Researcher: Which surface of the target does the binder cover, and what are the starting sequences?

Modeller: It covers a patch of proline-rich loops, flanked by helix and strand residues, on a CN hydrolase domain-containing protein from Chloroflexota. The binder is a nanobody. Every structure here is computed, and each effect on binding is a judgement drawn from a model's assessment of the interface, with nothing measured.

Researcher: I have both chains, numbered sequentially with no antibody scheme.

The target, possibly one domain of the protein, is: MSTSIPSFNQYRVAAIQYEPTLGEKEKNVTALLRLVEEAAQHDARLIVLPEMATTGYCWESRSEVAPYVEPIPGPTTERFQQVAARYGSIIALGLPEVDPTTDVYYNSLALLGPEGVIGTYRKIHSYIAEPRWARVAGRKIT

The starting nanobody is: DVQLQASGGGSVQAGGSLRLSCVASQNISDFIFVGWYRQVPGSQRERVALIYGDFISYAGSVEGRFTISRDNAKNSIYLQMNNLKPEDSAVYYCRAFNEDGYWGQGTQVTVSS

In silico complex, binder last:
Amino acid sequence: MSTSIPSFNQYRVAAIQYEPTLGEKEKNVTALLRLVEEAAQHDARLIVLPEMATTGYCWESRSEVAPYVEPIPGPTTERFQQVAARYGSIIALGLPEVDPTTDVYYNSLALLGPEGVIGTYRKIHSYIAEPRWARVAGRKIT
Amino acid sequence: DVQLQASGGGSVQAGGSLRLSCVASQNISDFIFVGWYRQVPGSQRERVALIYGDFISYAGSVEGRFTISRDNAKNSIYLQMNNLKPEDSAVYYCRAFNEDGYWGQGTQVTVSS
Repeated sequence: MSTSIPSFNQYRVAAIQYEPTLGEKEKNVTALLRLVEEAAQHDARLIVLPEMATTGYCWESRSEVAPYVEPIPGPTTERFQQVAARYGSIIALGLPEVDPTTDVYYNSLALLGPEGVIGTYRKIHSYIAEPRWARVAGRKIT
Repeated sequence: DVQLQASGGGSVQAGGSLRLSCVASQNISDFIFVGWYRQVPGSQRERVALIYGDFISYAGSVEGRFTISRDNAKNSIYLQMNNLKPEDSAVYYCRAFNEDGYWGQGTQVTVSS
């Protein structure tokens, strides 16, 4: 064994640099999947995507973002979770979420591991919409 | 505005089958996603099955036993429930989402040992 202690949380982290095209969810997701897979192939154990990476961030209303929101788990998180499973990586994915019980939209971070969704992190907002469309801070609030 | 009428619940013995139906008052192809949820007293509603475009997913506890489907011509969403277990006892709700979500009134499923 070397004099270093590699098992002591020494792992490669990748922060994906990507400028999403507003409203082009499939284009953005396809590009991000390629970048995430490249990072995973280069031994990134934790791969972090930008906030609202799948759609872009500058939305003016609930109606504008509504076509792009997803439950978690949902189609987009499943696609990235498959990469996490293939490479043994953890992926932090930012996307617009809808809570199926409350219909509240969130700017959410889904933490995806080889076995599924590890957790979600929502900006804190229970009952008041942000001026644009959603509010977030802190841990998932249910 | 949008109305969902769920039916098909009832009592069955463990190992039995039920088919739930949900009829929508408008064209179900207009919704971004449709699905079935369930709730036991004292718990929040949980997703059972979801159709989002061509994506279909199930809760792990029902995968392999339940099948969600839809019939656009009949504006209907179905849940075929096979090999039912006592743990599947709940009120089952259909849901349709298009910017806002709409719920059916629920149908009770009771599975006895």

How do they meet?

Modeller: The binder's CDR1 lies against target P67, P71 and V98, and its CDR2 covers the stretch from target V69 to E78. Framework Y37 rests on target P100. CDR3 reaches target R62, D103 and Y105, with binder R95 forming a salt bridge to D103.

Researcher: What does F97L do in the first round?

Modeller: It is predicted to weaken binding. Binder F97, in CDR3, lies against target V69, V98 and Y105, whereas the leucine variant cannot be placed reliably. Leucine may be too short to span that patch.

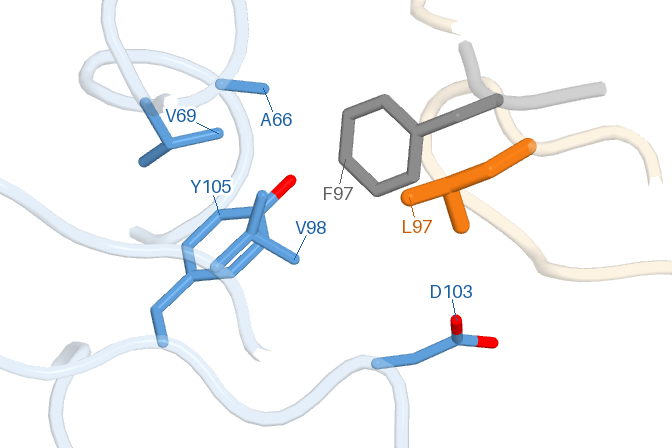
F97L beside target V69, V98 and Y105, with the old side chain gray, the new one orange and target residues blue, as in all close-ups. Each close-up shows one of several predicted models, with close polar atoms joined by dashes; the discussion ignores those that don't recur across predictions.

Researcher: And E99Y, also in CDR3?

Modeller: That ranks worse than the starting design. Binder E99 hydrogen-bonds through its backbone to target R62 and Y105, bonds to S63, and touches A66. With tyrosine, the model settles on no dependable pose. A bulky ring may fit this largely polar spot poorly.

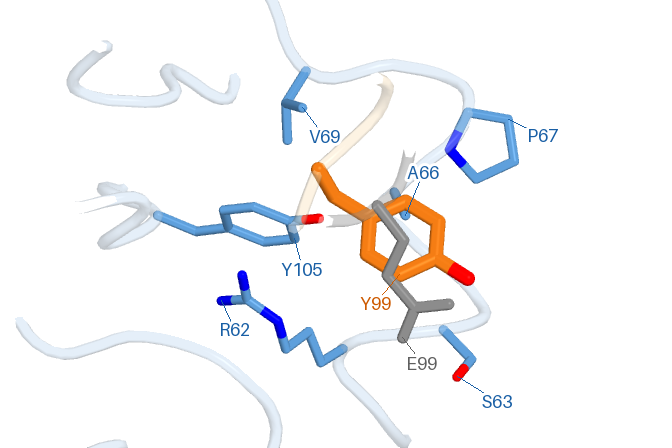
E99Y laid onto the earlier pose, near target R62, S63, A66 and Y105.

Researcher: What about L50F/Y52W/E99N/D100K?

Modeller: Predicted affinity is far higher, and this becomes the working design. In CDR2, F50 keeps the leucine's contact with target P71. W52 gives up the tyrosine's hydrogen bonds to target K25 and V69, but still covers E70, P71 and P75 and adds V98. Broad rings generally stack well on prolines.

In CDR3, N99 still bonds to target R62 and Y105. Binder D100 had a salt bridge to target R62 but sat near the like-charged D103, and K100 only grazes D103. The pose also shifts: binder Y37 gains a hydrogen bond to target T101, binder F55 reaches P73, and CDR1 loses its contacts with P67, P71 and V98. No single replacement can take the credit.

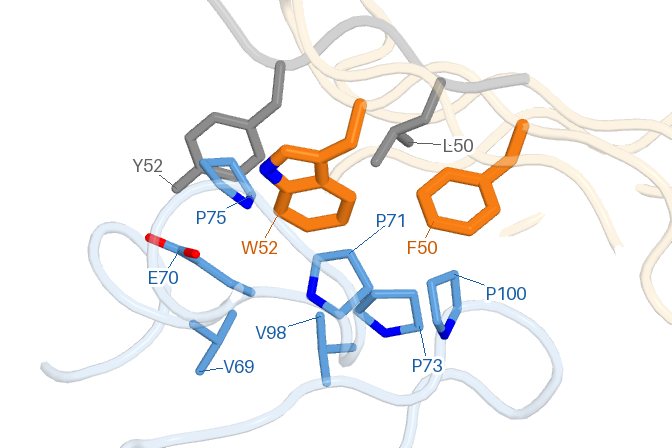
Y52W and L50F with target E70, P71, P75 and V98.

Researcher: How does F33Y fare in CDR1?

Modeller: It is predicted to bind more tightly, so it is carried forward. In the shifted pose, either ring rests on target P100. Elsewhere, binder W52 now reaches P100 too, and binder N99 gains a hydrogen bond to target R62. The new hydroxyl has no evident partner, so the benefit may come from a small adjustment in fit.

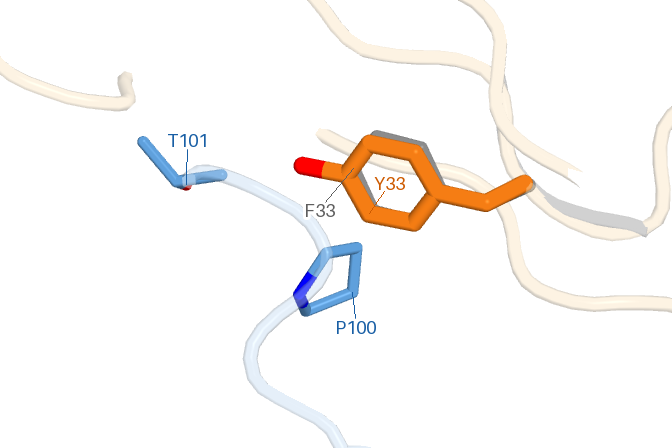
F33Y next to target P100 and T101.

Researcher: What happens with Y33T/F50S/W52Y/R95Y?

Modeller: The variant is much less likely to bind, by the model. It adopts a different pose, with T33 on target P71 instead of P100 and S50 making no lasting contact. Y52 moves over to target P73, G74, P75 and E78. In CDR3, Y95 touches target P100 but lacks the arginine's backbone hydrogen bonds to P100 and T101 and its salt bridge to D103. Aromatic surface and charge pairing are lost together, so their effects cannot be separated.

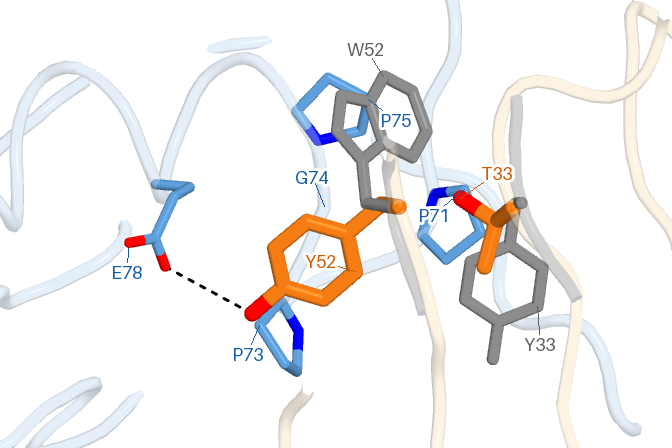
W52Y and Y33T, with the old binder laid onto the new pose, near target P71, P73, G74, P75 and E78.

Researcher: And N99Y on the working design?

Modeller: Predicted affinity is lower. Binder N99 hydrogen-bonds to target R62 and Y105, while the tyrosine only brushes R62 and A66. As with E99Y, the ring seems a poor substitute for those polar contacts.

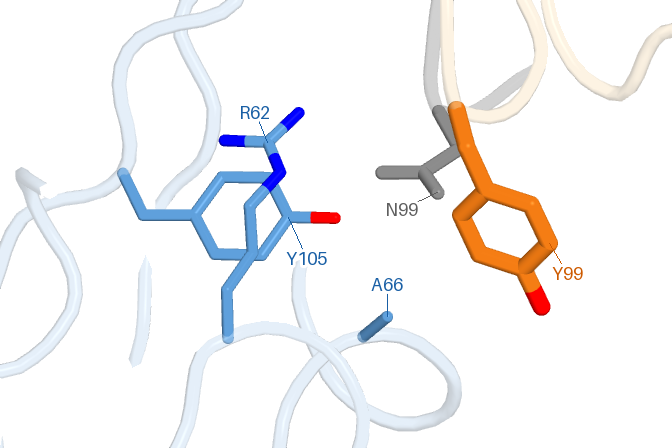
N99Y beside target R62, A66 and Y105.

Researcher: What does Y33F/F55K/N99D/G101T give?

Modeller: It ranks far worse, and the model cannot place it with confidence. The replacements undo the favorable F33Y, remove the CDR2 ring lying over target P73, G74, P75 and E78, and add a charge at binder 99. They also put a branched side chain on binder G101, whose backbone bonds to target D103. Any of these could contribute.

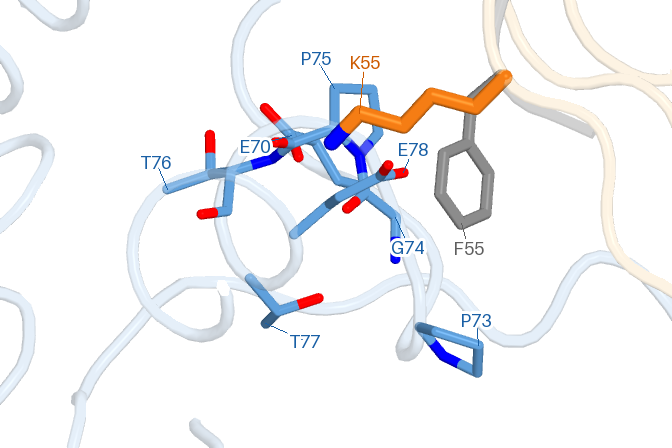
F55K laid onto the earlier pose, near target P73, G74, P75 and E78.

Researcher: What about F55L alone?

Modeller: It is predicted to bind much more weakly. No reliable pose remains to compare with the phenylalanine's cover of target P73 through E78. Target G74 has no side chain, so a flat ring can lie close to the backbone between the prolines. Leucine is hydrophobic too, but probably has the wrong shape.

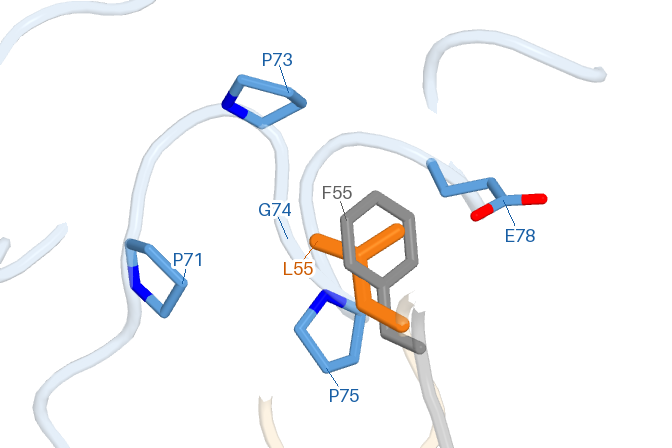
F55L laid onto the earlier pose, with target P71, P73, G74, P75 and E78.

Researcher: And G101Q, in CDR3?

Modeller: The model predicts a large drop in affinity. Binder G101 offers a backbone hydrogen bond to target D103, and with glutamine the placement becomes uncertain. A side chain may crowd this approach, or the loop may need a backbone shape that glycine adopts most easily.

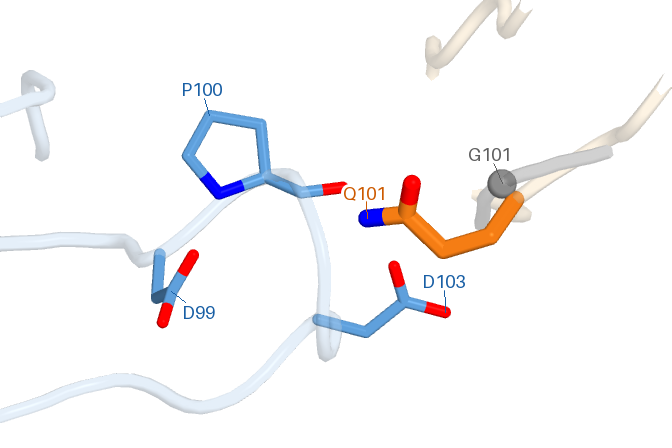
G101Q laid onto the earlier pose, near target D99, P100 and D103.

Researcher: How does N99S compare?

Modeller: It is less likely to bind, by the model. Serine hardly reaches target R62 and D103, and the asparagine's hydrogen bonds to R62 and Y105 are gone. Binder F97 also loses touch with target P100. Polarity alone seems insufficient here, and the side chain's reach may matter as well.

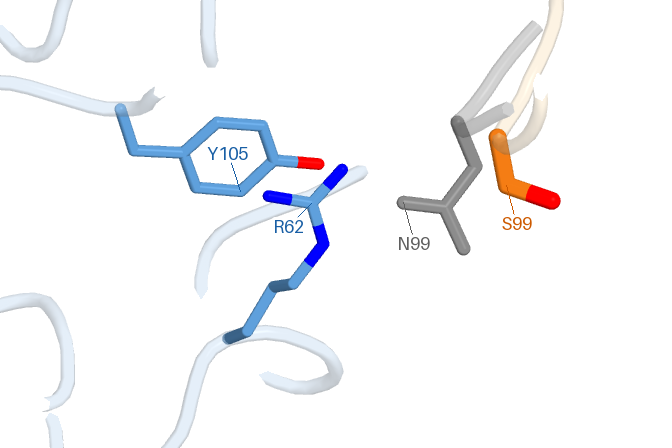
N99S with target R62 and Y105.

Researcher: What does Y33G do?

Modeller: It is predicted to weaken binding greatly. Glycine holds no stable contact where the tyrosine rested on target P100. Binder W52 and F97 also leave P100, and binder Y37 loses its hydrogen bond to target T101. The ring at 33 appears to support its neighbors' contacts along with its own.

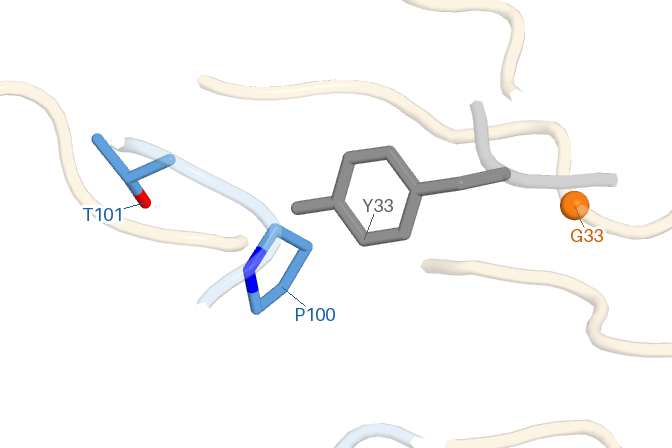
Y33G beside target P100 and T101.

Researcher: And F50S by itself?

Modeller: That ranks far worse. Binder F50 sits against target P71, and the serine variant has no trustworthy pose. A small polar side chain probably leaves that proline uncovered.

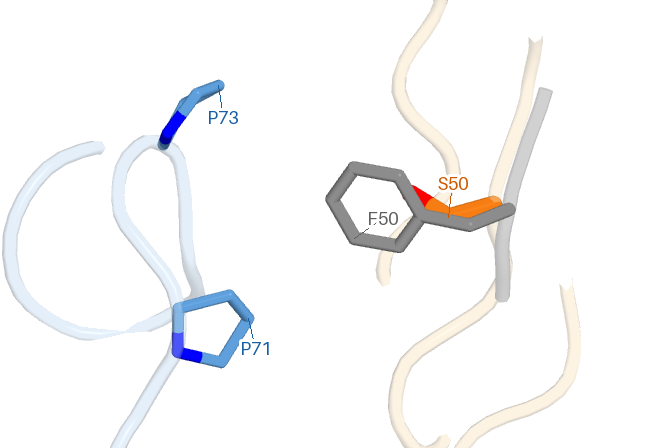
F50S near target P71 and P73.

Researcher: What happens with F97R?

Modeller: Predicted affinity is higher, and the replacement joins the working design. In this pose, binder F97 lies against target V98, P100 and D103. Arginine keeps the P100 contact and forms a salt bridge to D103, which binder R95 also engages. However, it sits near the positive target R62, and binder N99 loses its hydrogen bonds to R62 and Y105. The salt bridge plausibly outweighs those costs. Leucine, tried in the starting design, offered neither the ring's breadth nor a charge.

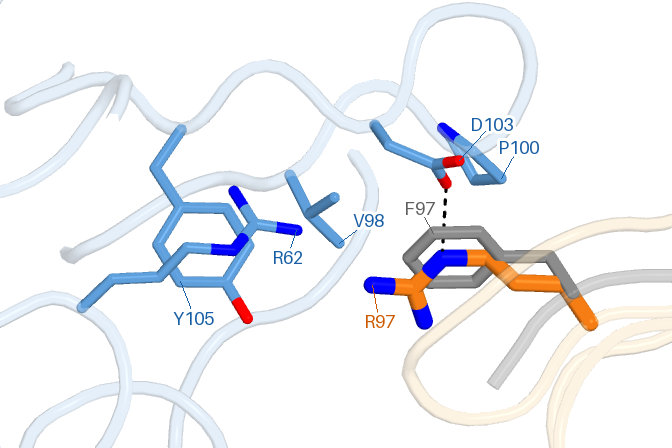
F97R among target R62, V98, P100, D103 and Y105.

Researcher: What about F50W?

Modeller: It is predicted to bind far more weakly. Tryptophan contacts target P73 instead of P71. Binder R47 gains a contact with target P100 and binder R97 bonds to target Y105, but W52 and R97 both lose P100. Alongside F50S, this suggests a size window at binder 50, with tryptophan too large to sit as phenylalanine does.

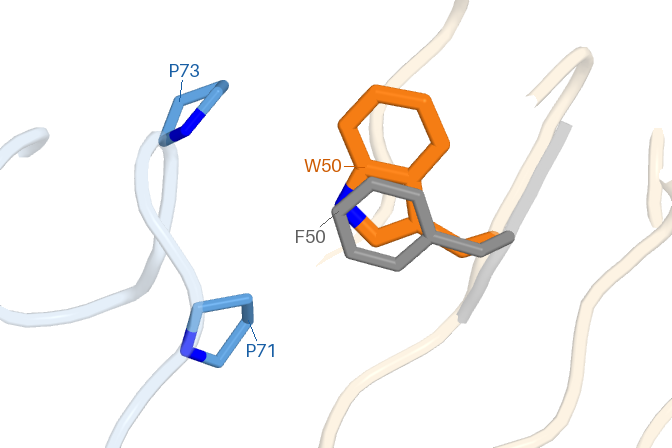
F50W beside target P71 and P73.

Researcher: And Y33L/F55L/R97K/G101W?

Modeller: The variant is far less likely to bind, by the model, and its position on the target is unresolved. It removes the rings on target P100 and P73 through E78, and alters the side chain paired with D103. It also adds bulk at binder G101, which by now only skims target D103. F55L was unfavorable alone and could suffice, so this says little about the other replacements.

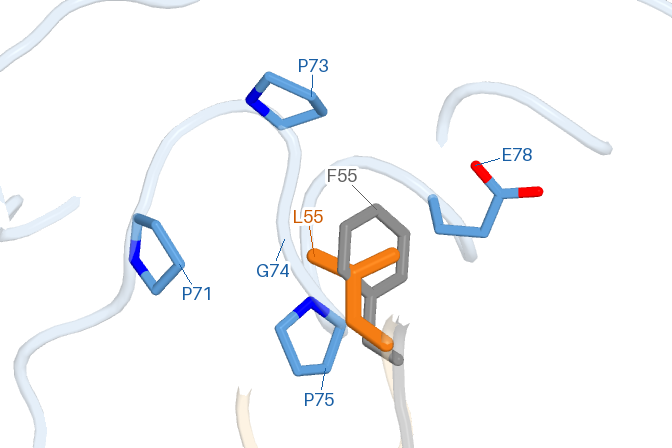
F55L laid onto the earlier pose, beside target P71, P73, G74, P75 and E78.

Researcher: Which design comes out best overall?

Modeller: The one carrying F33Y/L50F/Y52W/F97R/E99N/D100K. It ranks far better than the start and has a confidently predicted interface, though whether it really binds is unknown.

Its sequence is: DVQLQASGGGSVQAGGSLRLSCVASQNISDFIYVGWYRQVPGSQRERVAFIWGDFISYAGSVEGRFTISRDNAKNSIYLQMNNLKPEDSAVYYCRARNNKGYWGQGTQVTVSS

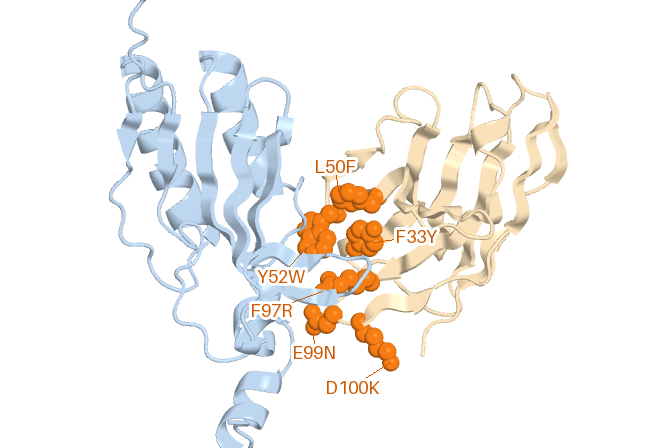
The final complex, with the target pale blue, the binder pale orange and side chains that differ from the start as orange spheres.

Researcher: What does this target want from a binder?

Modeller: The predictions favor aromatic rings over its prolines. That means tyrosine at binder 33 on target P100, phenylalanine at 50 on P71, and phenylalanine at 55 across P73 through E78. Tryptophan at 52 spans target P71, P75, V98 and P100, though it was never tested alone. Beside these rings, the predictions favor positive charge facing target D103, supplied by binder R95 and R97, with only R97 tested singly. Framework Y37 and W103 complete the interface at target T101.

They argue against shrinking the rings at binder 33, 50 or 55, enlarging 50 to tryptophan, or putting leucine at 97. At binder 99, asparagine is preferred to tyrosine or serine, although its hydrogen bonds are absent from the final design. Binder 101 is best left as glycine, since every variant with a side chain there ranks far worse.